# Mutating an antibody Fv against a Herbaspirillum DUF2513 protein

The binder covered a surface of the Herbaspirillum DUF2513 domain-containing protein where helices lay beside short strands and a loop bearing a methionine and a histidine. All structures and binding outcomes described here were computed, not measured in experiments.

Target sequence: MKRDKALMGEILKQLASFGTLYGDVEKIQSALPGQVAPEVILHHLRLLYDRGLAAVDMHNFWRVTDQGYDALEAGGDLFSKHDAPPPGHRGIDN

Starting Fv: VH: QVQLVQSGAEVKKPGASVKVSCKAFGYTFTAYSIHWVRQAPGQGLEWVGWILPLLGLTRYAQKFQGRVTMTRDTSISTAYMELSRLRSDDTAVYYCARIGGSKGKSGYLYWGQGTMVTVSS VL: DIQMTQSPSSVSASVGDRVTIACQASQSVGNYLNWYQQRPGKAPQLLIYKASSLQSGVPSRFSGSGSGTDFTLTINSLQPEDFATYYCQQDFGDTITFGGGTKLEIK

Modelled complex:
Amino acid sequence: MKRDKALMGEILKQLASFGTLYGDVEKIQSALPGQVAPEVILHHLRLLYDRGLAAVDMHNFWRVTDQGYDALEAGGDLFSKHDAPPPGHRGIDN
Amino acid sequence: QVQLVQSGAEVKKPGASVKVSCKAFGYTFTAYSIHWVRQAPGQGLEWVGWILPLLGLTRYAQKFQGRVTMTRDTSISTAYMELSRLRSDDTAVYYCARIGGSKGKSGYLYWGQGTMVTVSS
Amino acid sequence: DIQMTQSPSSVSASVGDRVTIACQASQSVGNYLNWYQQRPGKAPQLLIYKASSLQSGVPSRFSGSGSGTDFTLTINSLQPEDFATYYCQQDFGDTITFGGGTKLEIK
């Protein structure tokens, strides 16, 4: 599955907008324009995780990391040369 | 229409290992964690651990550290729990469960039918 | 781990009675507390999530209350199908713990 940079940014933006700071795939899907398949959303969530911009808990609920907020505040530049460390580094959060 | 279907009952001798499967239907398998919960005959519910199928991340209850391994095969939407060095007090029904998400938040809304594992000499 | 203490361990009641079951956490779990019903030979079924939210399809005679460390499941006007074992469960921390269960028996 290919990387859609605009979708990555939109998913991160929607996660940041949630009042509870958390979202599952169904909540993210309902917040996105159009009808994005869950598999496509999950692929891009993994890419955000790999970059350290999103984290996930034991129930598969997603949140924006501090680095993810930095990226959003910098106008959504998710692809700077100082991107996130390898998978597993962000861990699961409650 | 979410459904979790587990493998059949097992009879094992002490010291052996058992691997229980949990096949998911009716939802995107990688969208939610799978938790394993066991229940010894006449006893309460005991959480064993969870796996996050998208990332392959796991967490185990301290009691099972070093004896349990949870894995998954995303190509067939199946989670596994393997318990090694079995002893008689591992005799229990083993359940897989998934949260409800939008329909039940973090509560376990969906349960497999359970797999009886009997450990006897 | 967060310890969950349920009381009573069993209760005898009649159809039409009101029953309360208590659950106490060893530390605050906020409202991250769920209740389950388990009939003999069956998997548990979710009744209440987030302390007080009634799961879809669960009769309105069931209710949950409490926050922090002290929680209550209430069953108003017991029905024959309510004779089962009830469990509380916290999902606040990184690990999951259940209460010891409360067996509700017909008097």

The prefixes H: and L: mark the binder's heavy and light chains, each numbered sequentially, and target residues have no prefix. Each mutant was made from and compared with the reference, the best design up to that point.

Initially, H:H35, H:W50 and L:I96 surrounded M58, while H:S33 and H:I99 lay against H59. On the helical side, H:A31 and H:L54 met L42, and H:L55 rested on R46 and Y49.

## H:S102G + L:D94P

This pair was predicted to underperform the reference by a wide margin. H:S102 had hydrogen-bonded to E26, and L:D94 had grazed M58. Glycine removes a hydroxyl and proline restricts the backbone, but the mutant could not be placed reliably, leaving the cause open.

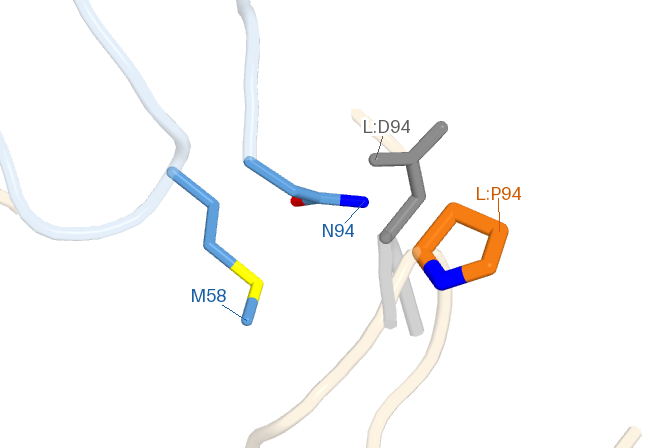
L:D94P is overlaid on the earlier pose near M58 and N94, with the old side chain gray, the new one orange and target residues blue. Here and below, any dashes link polar atoms that lie close in one sampled model; the text counts only contacts that most of the models share.

## H:L55I + L:D94R

Swapping in these residues gave a far weaker predicted binder. Isoleucine reshaped the side chain that had covered R46 and Y49, and arginine reversed a charge near M58. No dependable complex emerged to show what either did.

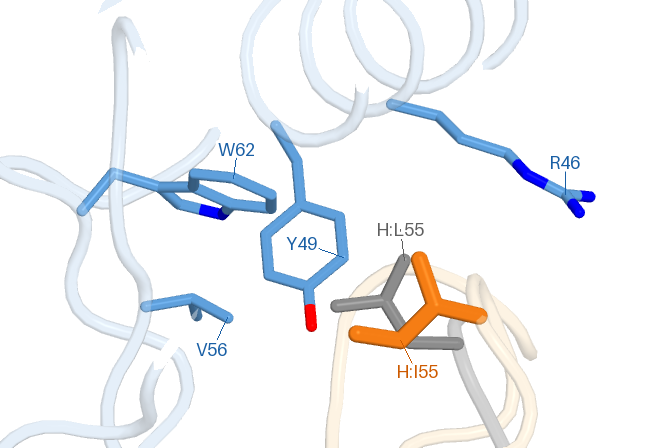
H:L55I is shown with R46, Y49, V56 and W62.

## L:G93H

Predicted affinity after L:G93H stood below that of the reference. The glycine had only brushed M58, and the mutant's placement was uncertain. This loop may have needed glycine's small size or backbone freedom.

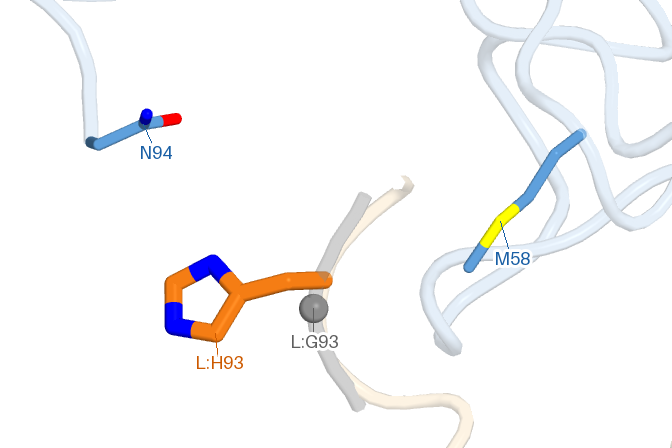
L:G93H is shown with M58 and N94.

## H:L54I + H:S106D

The computed standing of this mutant was far below the reference. H:L54 had nestled against L42 and W62, its backbone hydrogen-bonded to R46, while H:S106 had skimmed H59. Branching nearer the backbone or the added charge might have interfered, but no trustworthy pose was available to distinguish them.

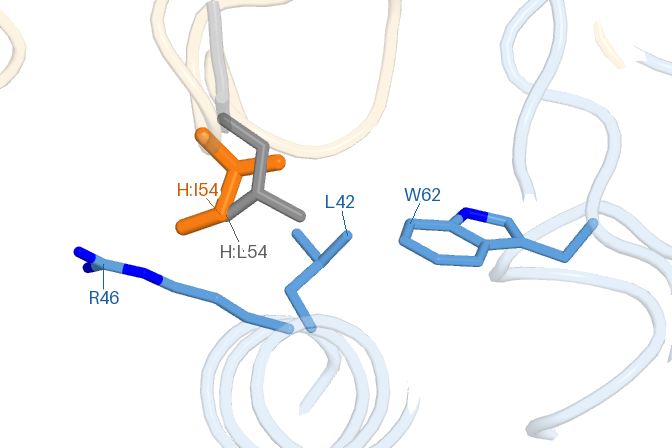
H:L54I is shown with L42, R46 and W62.

## H:T30D + H:Y32H

With these mutations, the Fv became a stronger predicted binder and the new reference. Backbone hydrogen bonds from H:T30 and H:A31 to N60 gave way to one from H:S33, and H:S102 lost its bond to E26. H:D30 lightly touched L42. H:Y32 had grazed D24, E26, H59 and N60, whereas the smaller histidine brushed only N60. The loop may have settled more comfortably, though the contacts alone did not explain the gain.

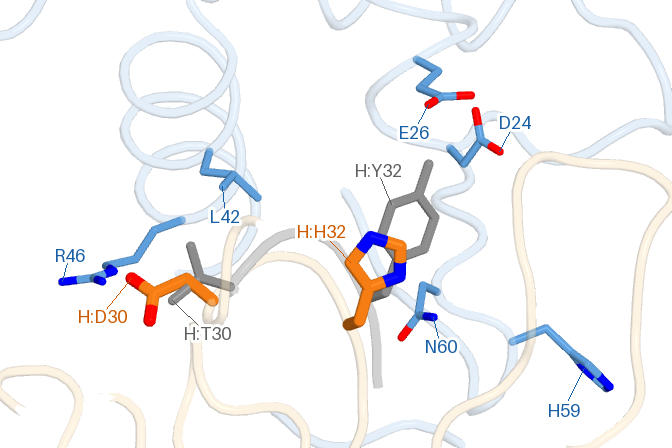
H:T30D + H:Y32H is shown with D24, E26, L42, R46, H59 and N60.

## H:L55V + L:I96K

Modelled affinity after this pair fell far below the reference, and no reliable pose remained. Valine shortened the side chain that had reached R46 and Y49, while lysine put a charge where isoleucine had contacted M58. Either could have spoiled nonpolar packing.

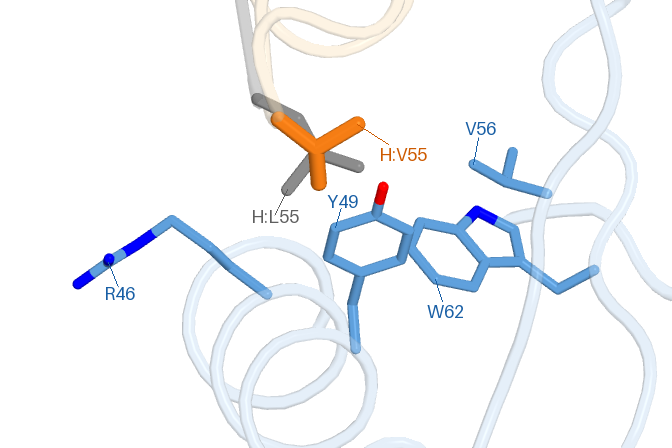
H:L55V is shown with R46, Y49, V56 and W62.

## H:S33Q + H:L54I

This mutant was predicted to underperform the reference severely. H:S33 had hydrogen-bonded to N60 and the backbone of M58, and H:L54 had contacted L42, R46 and W62. Glutamine may have been too long for serine's place, but the uncertain pose and second mutation prevented a firm conclusion.

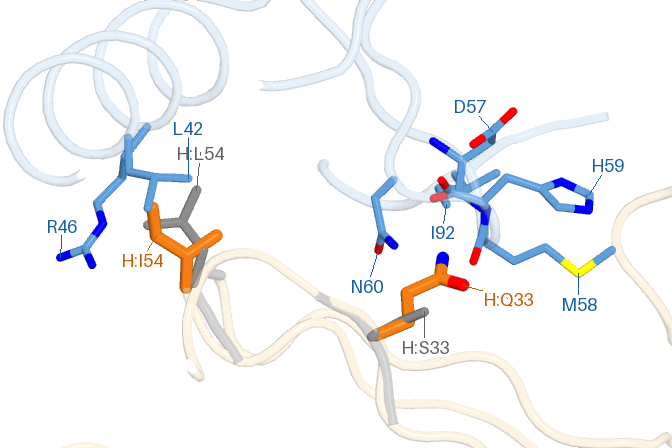
H:S33Q + H:L54I is overlaid on the earlier pose near L42, R46, M58, H59 and N60.

## L:I96V

Swapping in valine produced a stronger predicted binder, which became the reference. Although one carbon smaller, valine still packed against M58, and L:Y32 gained contact with H59. The trimmed side chain perhaps let the target loop sit closer to the light chain while keeping a nonpolar neighbor for the methionine.

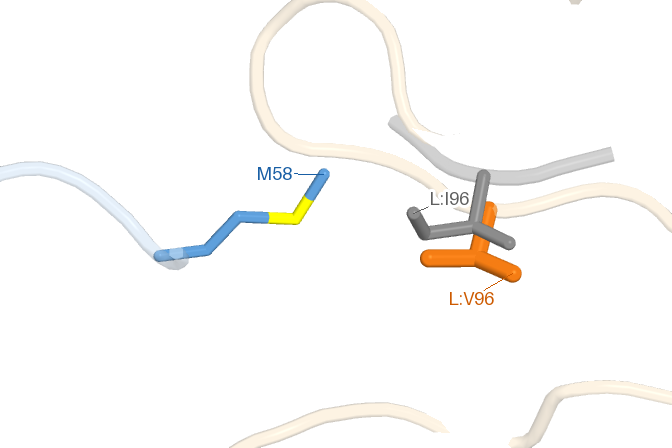
L:I96V is shown with M58.

## H:L52I + L:F92L

Predicted affinity rose above that of the reference, and both mutations were carried forward. H:I52 lay against V56 as leucine had, and L:L92 kept phenylalanine's glancing contact with M58. These unchanged contacts neither explained the improvement nor assigned it to one mutation.

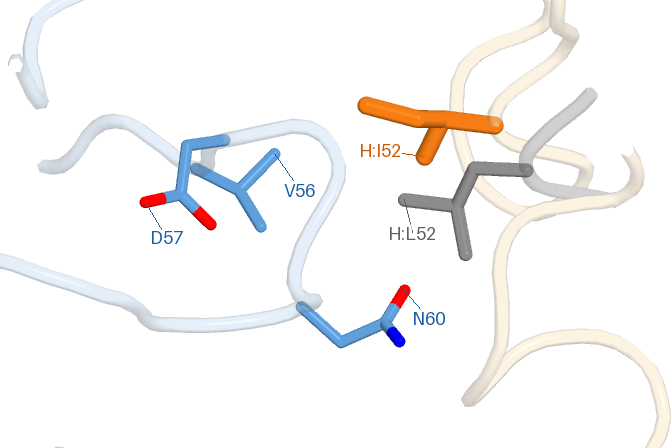
H:L52I is shown with V56, D57 and N60.

## H:L55I

Alone, H:L55I was predicted to match the reference and was not retained. Isoleucine preserved the packing against R46 and Y49. This cast suspicion on L:D94R in the earlier pair, although the background had since changed.

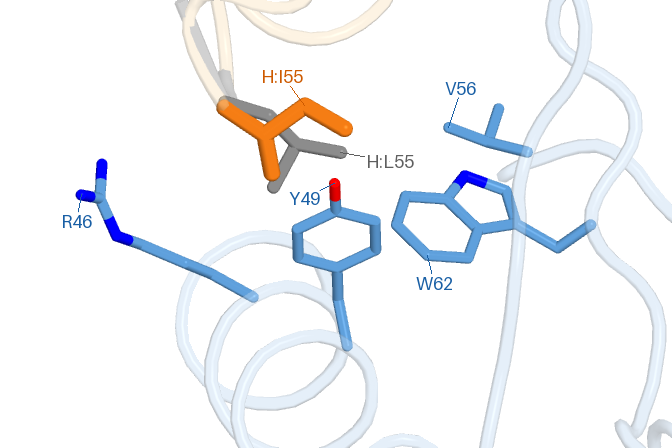
H:L55I is shown beside R46, Y49, V56 and W62.

## H:L54I + H:L57R

These substitutions left a weaker predicted binder. H:I54 kept L42 but lost R46 and W62, suggesting that leucine's shape bridged the patch better. H:L57R traded packing against R90 for a hydrogen bond to the backbone of V56, and H:T28 gained contact with E39. The new interactions apparently did not repay the losses.

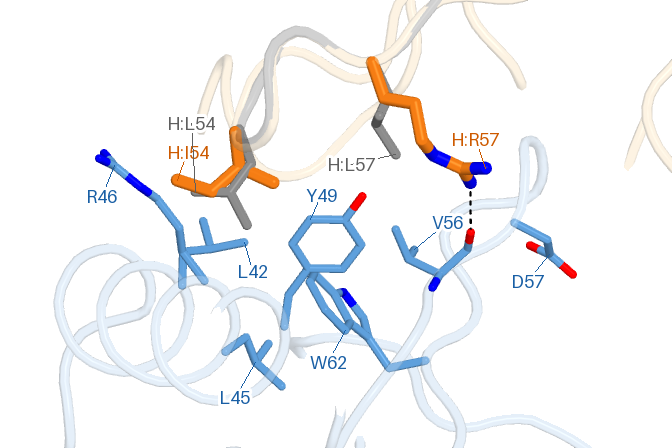
H:L54I + H:L57R is shown with L42, R46, Y49, V56 and W62.

## H:L57W + L:D94M

Computed affinity after this pair stood far below the reference. Tryptophan lay against G91 and I92 instead of R90, and H:I52 lost V56, perhaps displaced by the bulky ring. L:M94 merely brushed D57 and G91 in addition to M58. H:T28 gained P38, and framework residue H:R72 was no longer near the like-charged R46, but neither change sufficed.

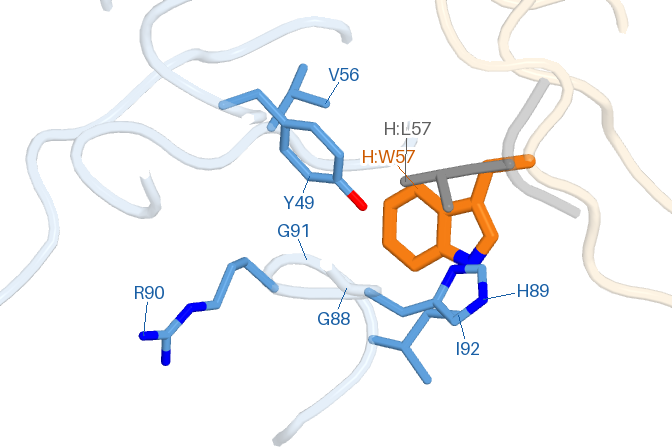
H:L57W is shown with Y49, V56, R90, G91 and I92.

## H:D30L + L:D91V

This mutant matched the reference in the predictions, so the reference was kept. H:L30 grazed L42 just as aspartate had. L:V91 retained both the packing and the hydrogen bond with H59, plausibly because a bond made through the backbone needs no carboxylate.

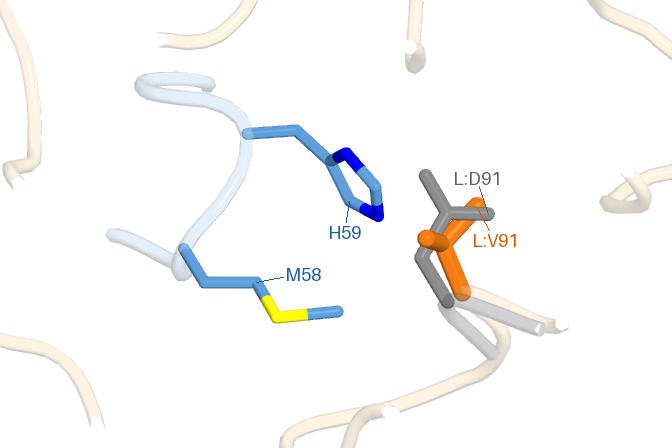
L:D91V is shown with M58 and H59.

## H:H35M + H:L57W

Introducing this pair weakened predicted binding. H:H35 had packed against M58, whereas methionine found no lasting contact, and tryptophan met Y49 in place of R90. H:I52 shifted from V56 to M58, and H:A31 lost L42. New contacts of H:T28 with E39 and H:S33 with N60 did not compensate. Both H:L57W mutants lost the V56 packing, hinting at a shared cause.

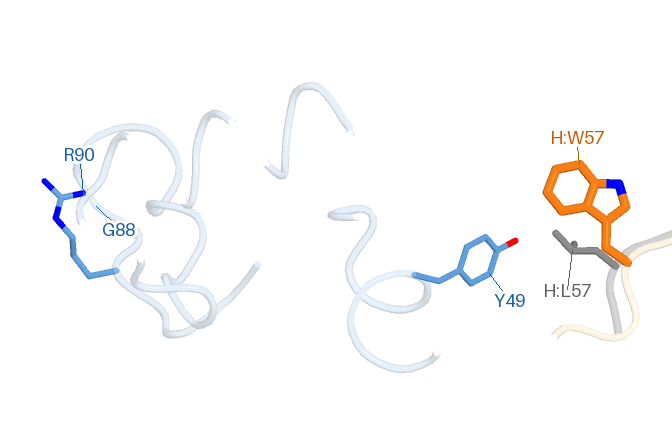
H:L57W is shown with Y49, G88 and R90.

## H:D30Y + L:Y32F

Expected affinity here lay below that of the reference. H:Y30 turned a marginal touch on L42 into packing, but L:F32 largely lost tyrosine's contact with H59. The missing hydroxyl may have mattered more than the added ring, though neither mutation was tested alone.

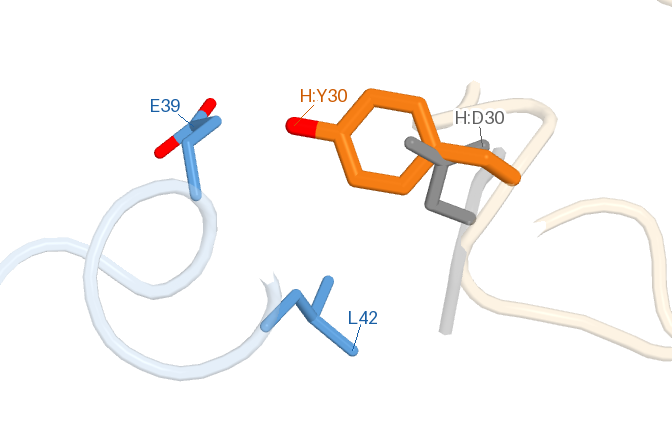
H:D30Y is shown with E39 and L42.

## L:L92Y

L:L92Y was predicted to perform like the reference and was not adopted. Tyrosine, like leucine, scarcely reached M58, consistent with a tolerant position at the rim of the interface.

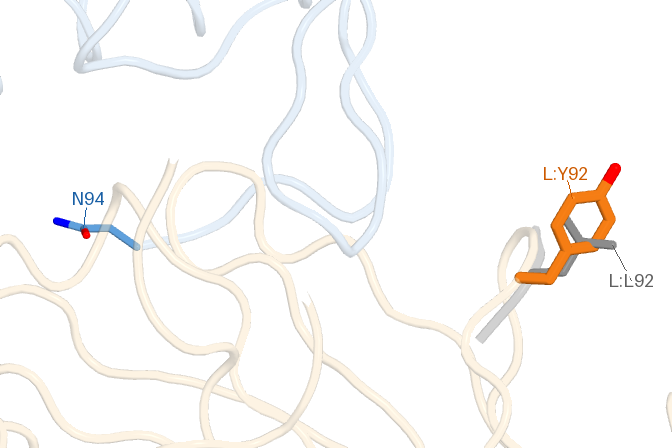
L:L92Y is shown with N94.

## H:K103M

With methionine swapped in, the Fv was expected to bind much like the reference, which stayed unchanged. Lysine had skimmed Y22 and D24, whereas H:M103 packed against D24 and hydrogen-bonded to it through its backbone. Losing a positive charge near that aspartate may have offset the added contact.

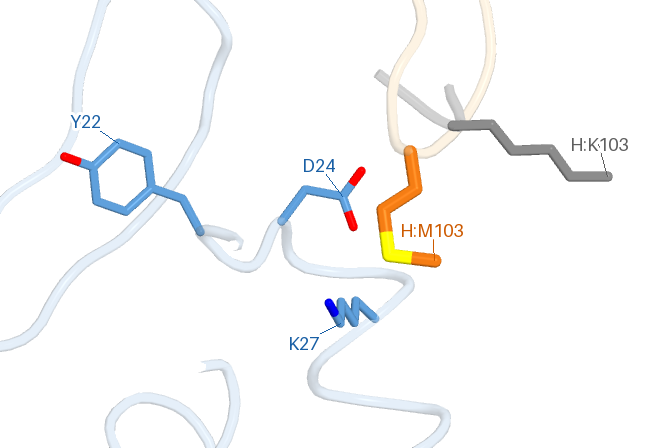
H:K103M is shown with Y22, D24 and K27.

## H:A31P + H:S106T

Predicted affinity after this pair stood below the reference. Proline kept alanine's contact with L42, and threonine pressed against H59 where serine had only grazed it. However, H:L54 lost its packing against R46, possibly because the rigid proline shifted neighboring loops.

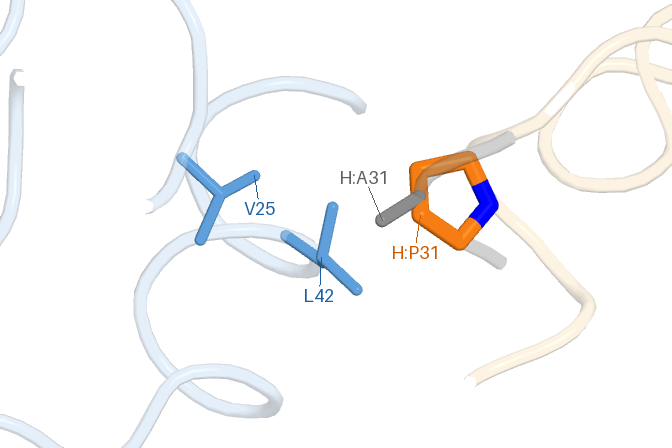
H:A31P is shown with V25 and L42.

## H:T30D + H:Y32H + H:L52I + L:F92L + L:I96V

The best design overall combined these mutations. Its predicted binding was far better than that of the starting Fv, and its interface was modelled with confidence.

Final Fv: VH: QVQLVQSGAEVKKPGASVKVSCKAFGYTFDAHSIHWVRQAPGQGLEWVGWIIPLLGLTRYAQKFQGRVTMTRDTSISTAYMELSRLRSDDTAVYYCARIGGSKGKSGYLYWGQGTMVTVSS VL: DIQMTQSPSSVSASVGDRVTIACQASQSVGNYLNWYQQRPGKAPQLLIYKASSLQSGVPSRFSGSGSGTDFTLTINSLQPEDFATYYCQQDLGDTVTFGGGTKLEIK

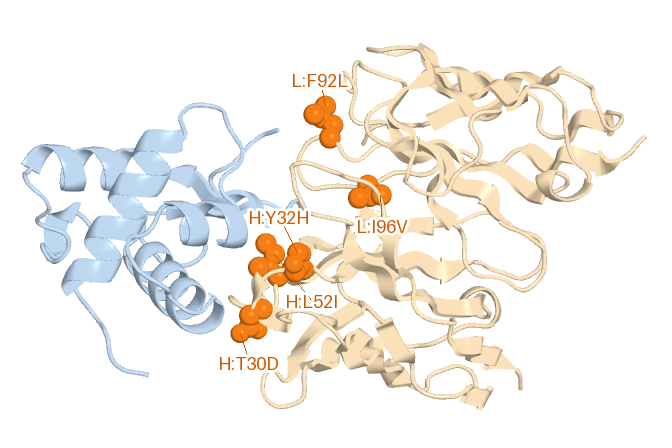
The final complex is shown with the target pale blue, the binder pale orange and side chains that differ from the start as orange spheres.

## What this target wants from a binder

The predictions favored an uncharged enclosure for M58, formed by H:H35, H:W50 and L:V96, where valine outdid isoleucine. H59 was held by H:I99, L:Y32 and L:D91, while the small H:S33 hydrogen-bonded to N60 and the backbone of M58. Elsewhere they favored aliphatic side chains: H:A31 on L42, H:I52 on V56, H:L54 across L42, R46 and W62, H:L55 or its isoleucine replacement on R46 and Y49, and H:L57 on R90.

They disfavored histidine in place of L:G93. On the weaker evidence of paired mutations, they also argued against replacing H:L54, H:H35 or L:D94, enlarging H:S33 or H:L57, and putting lysine at light-chain position 96. Extra contacts at the rim brought no predicted benefit when the central packing was lost.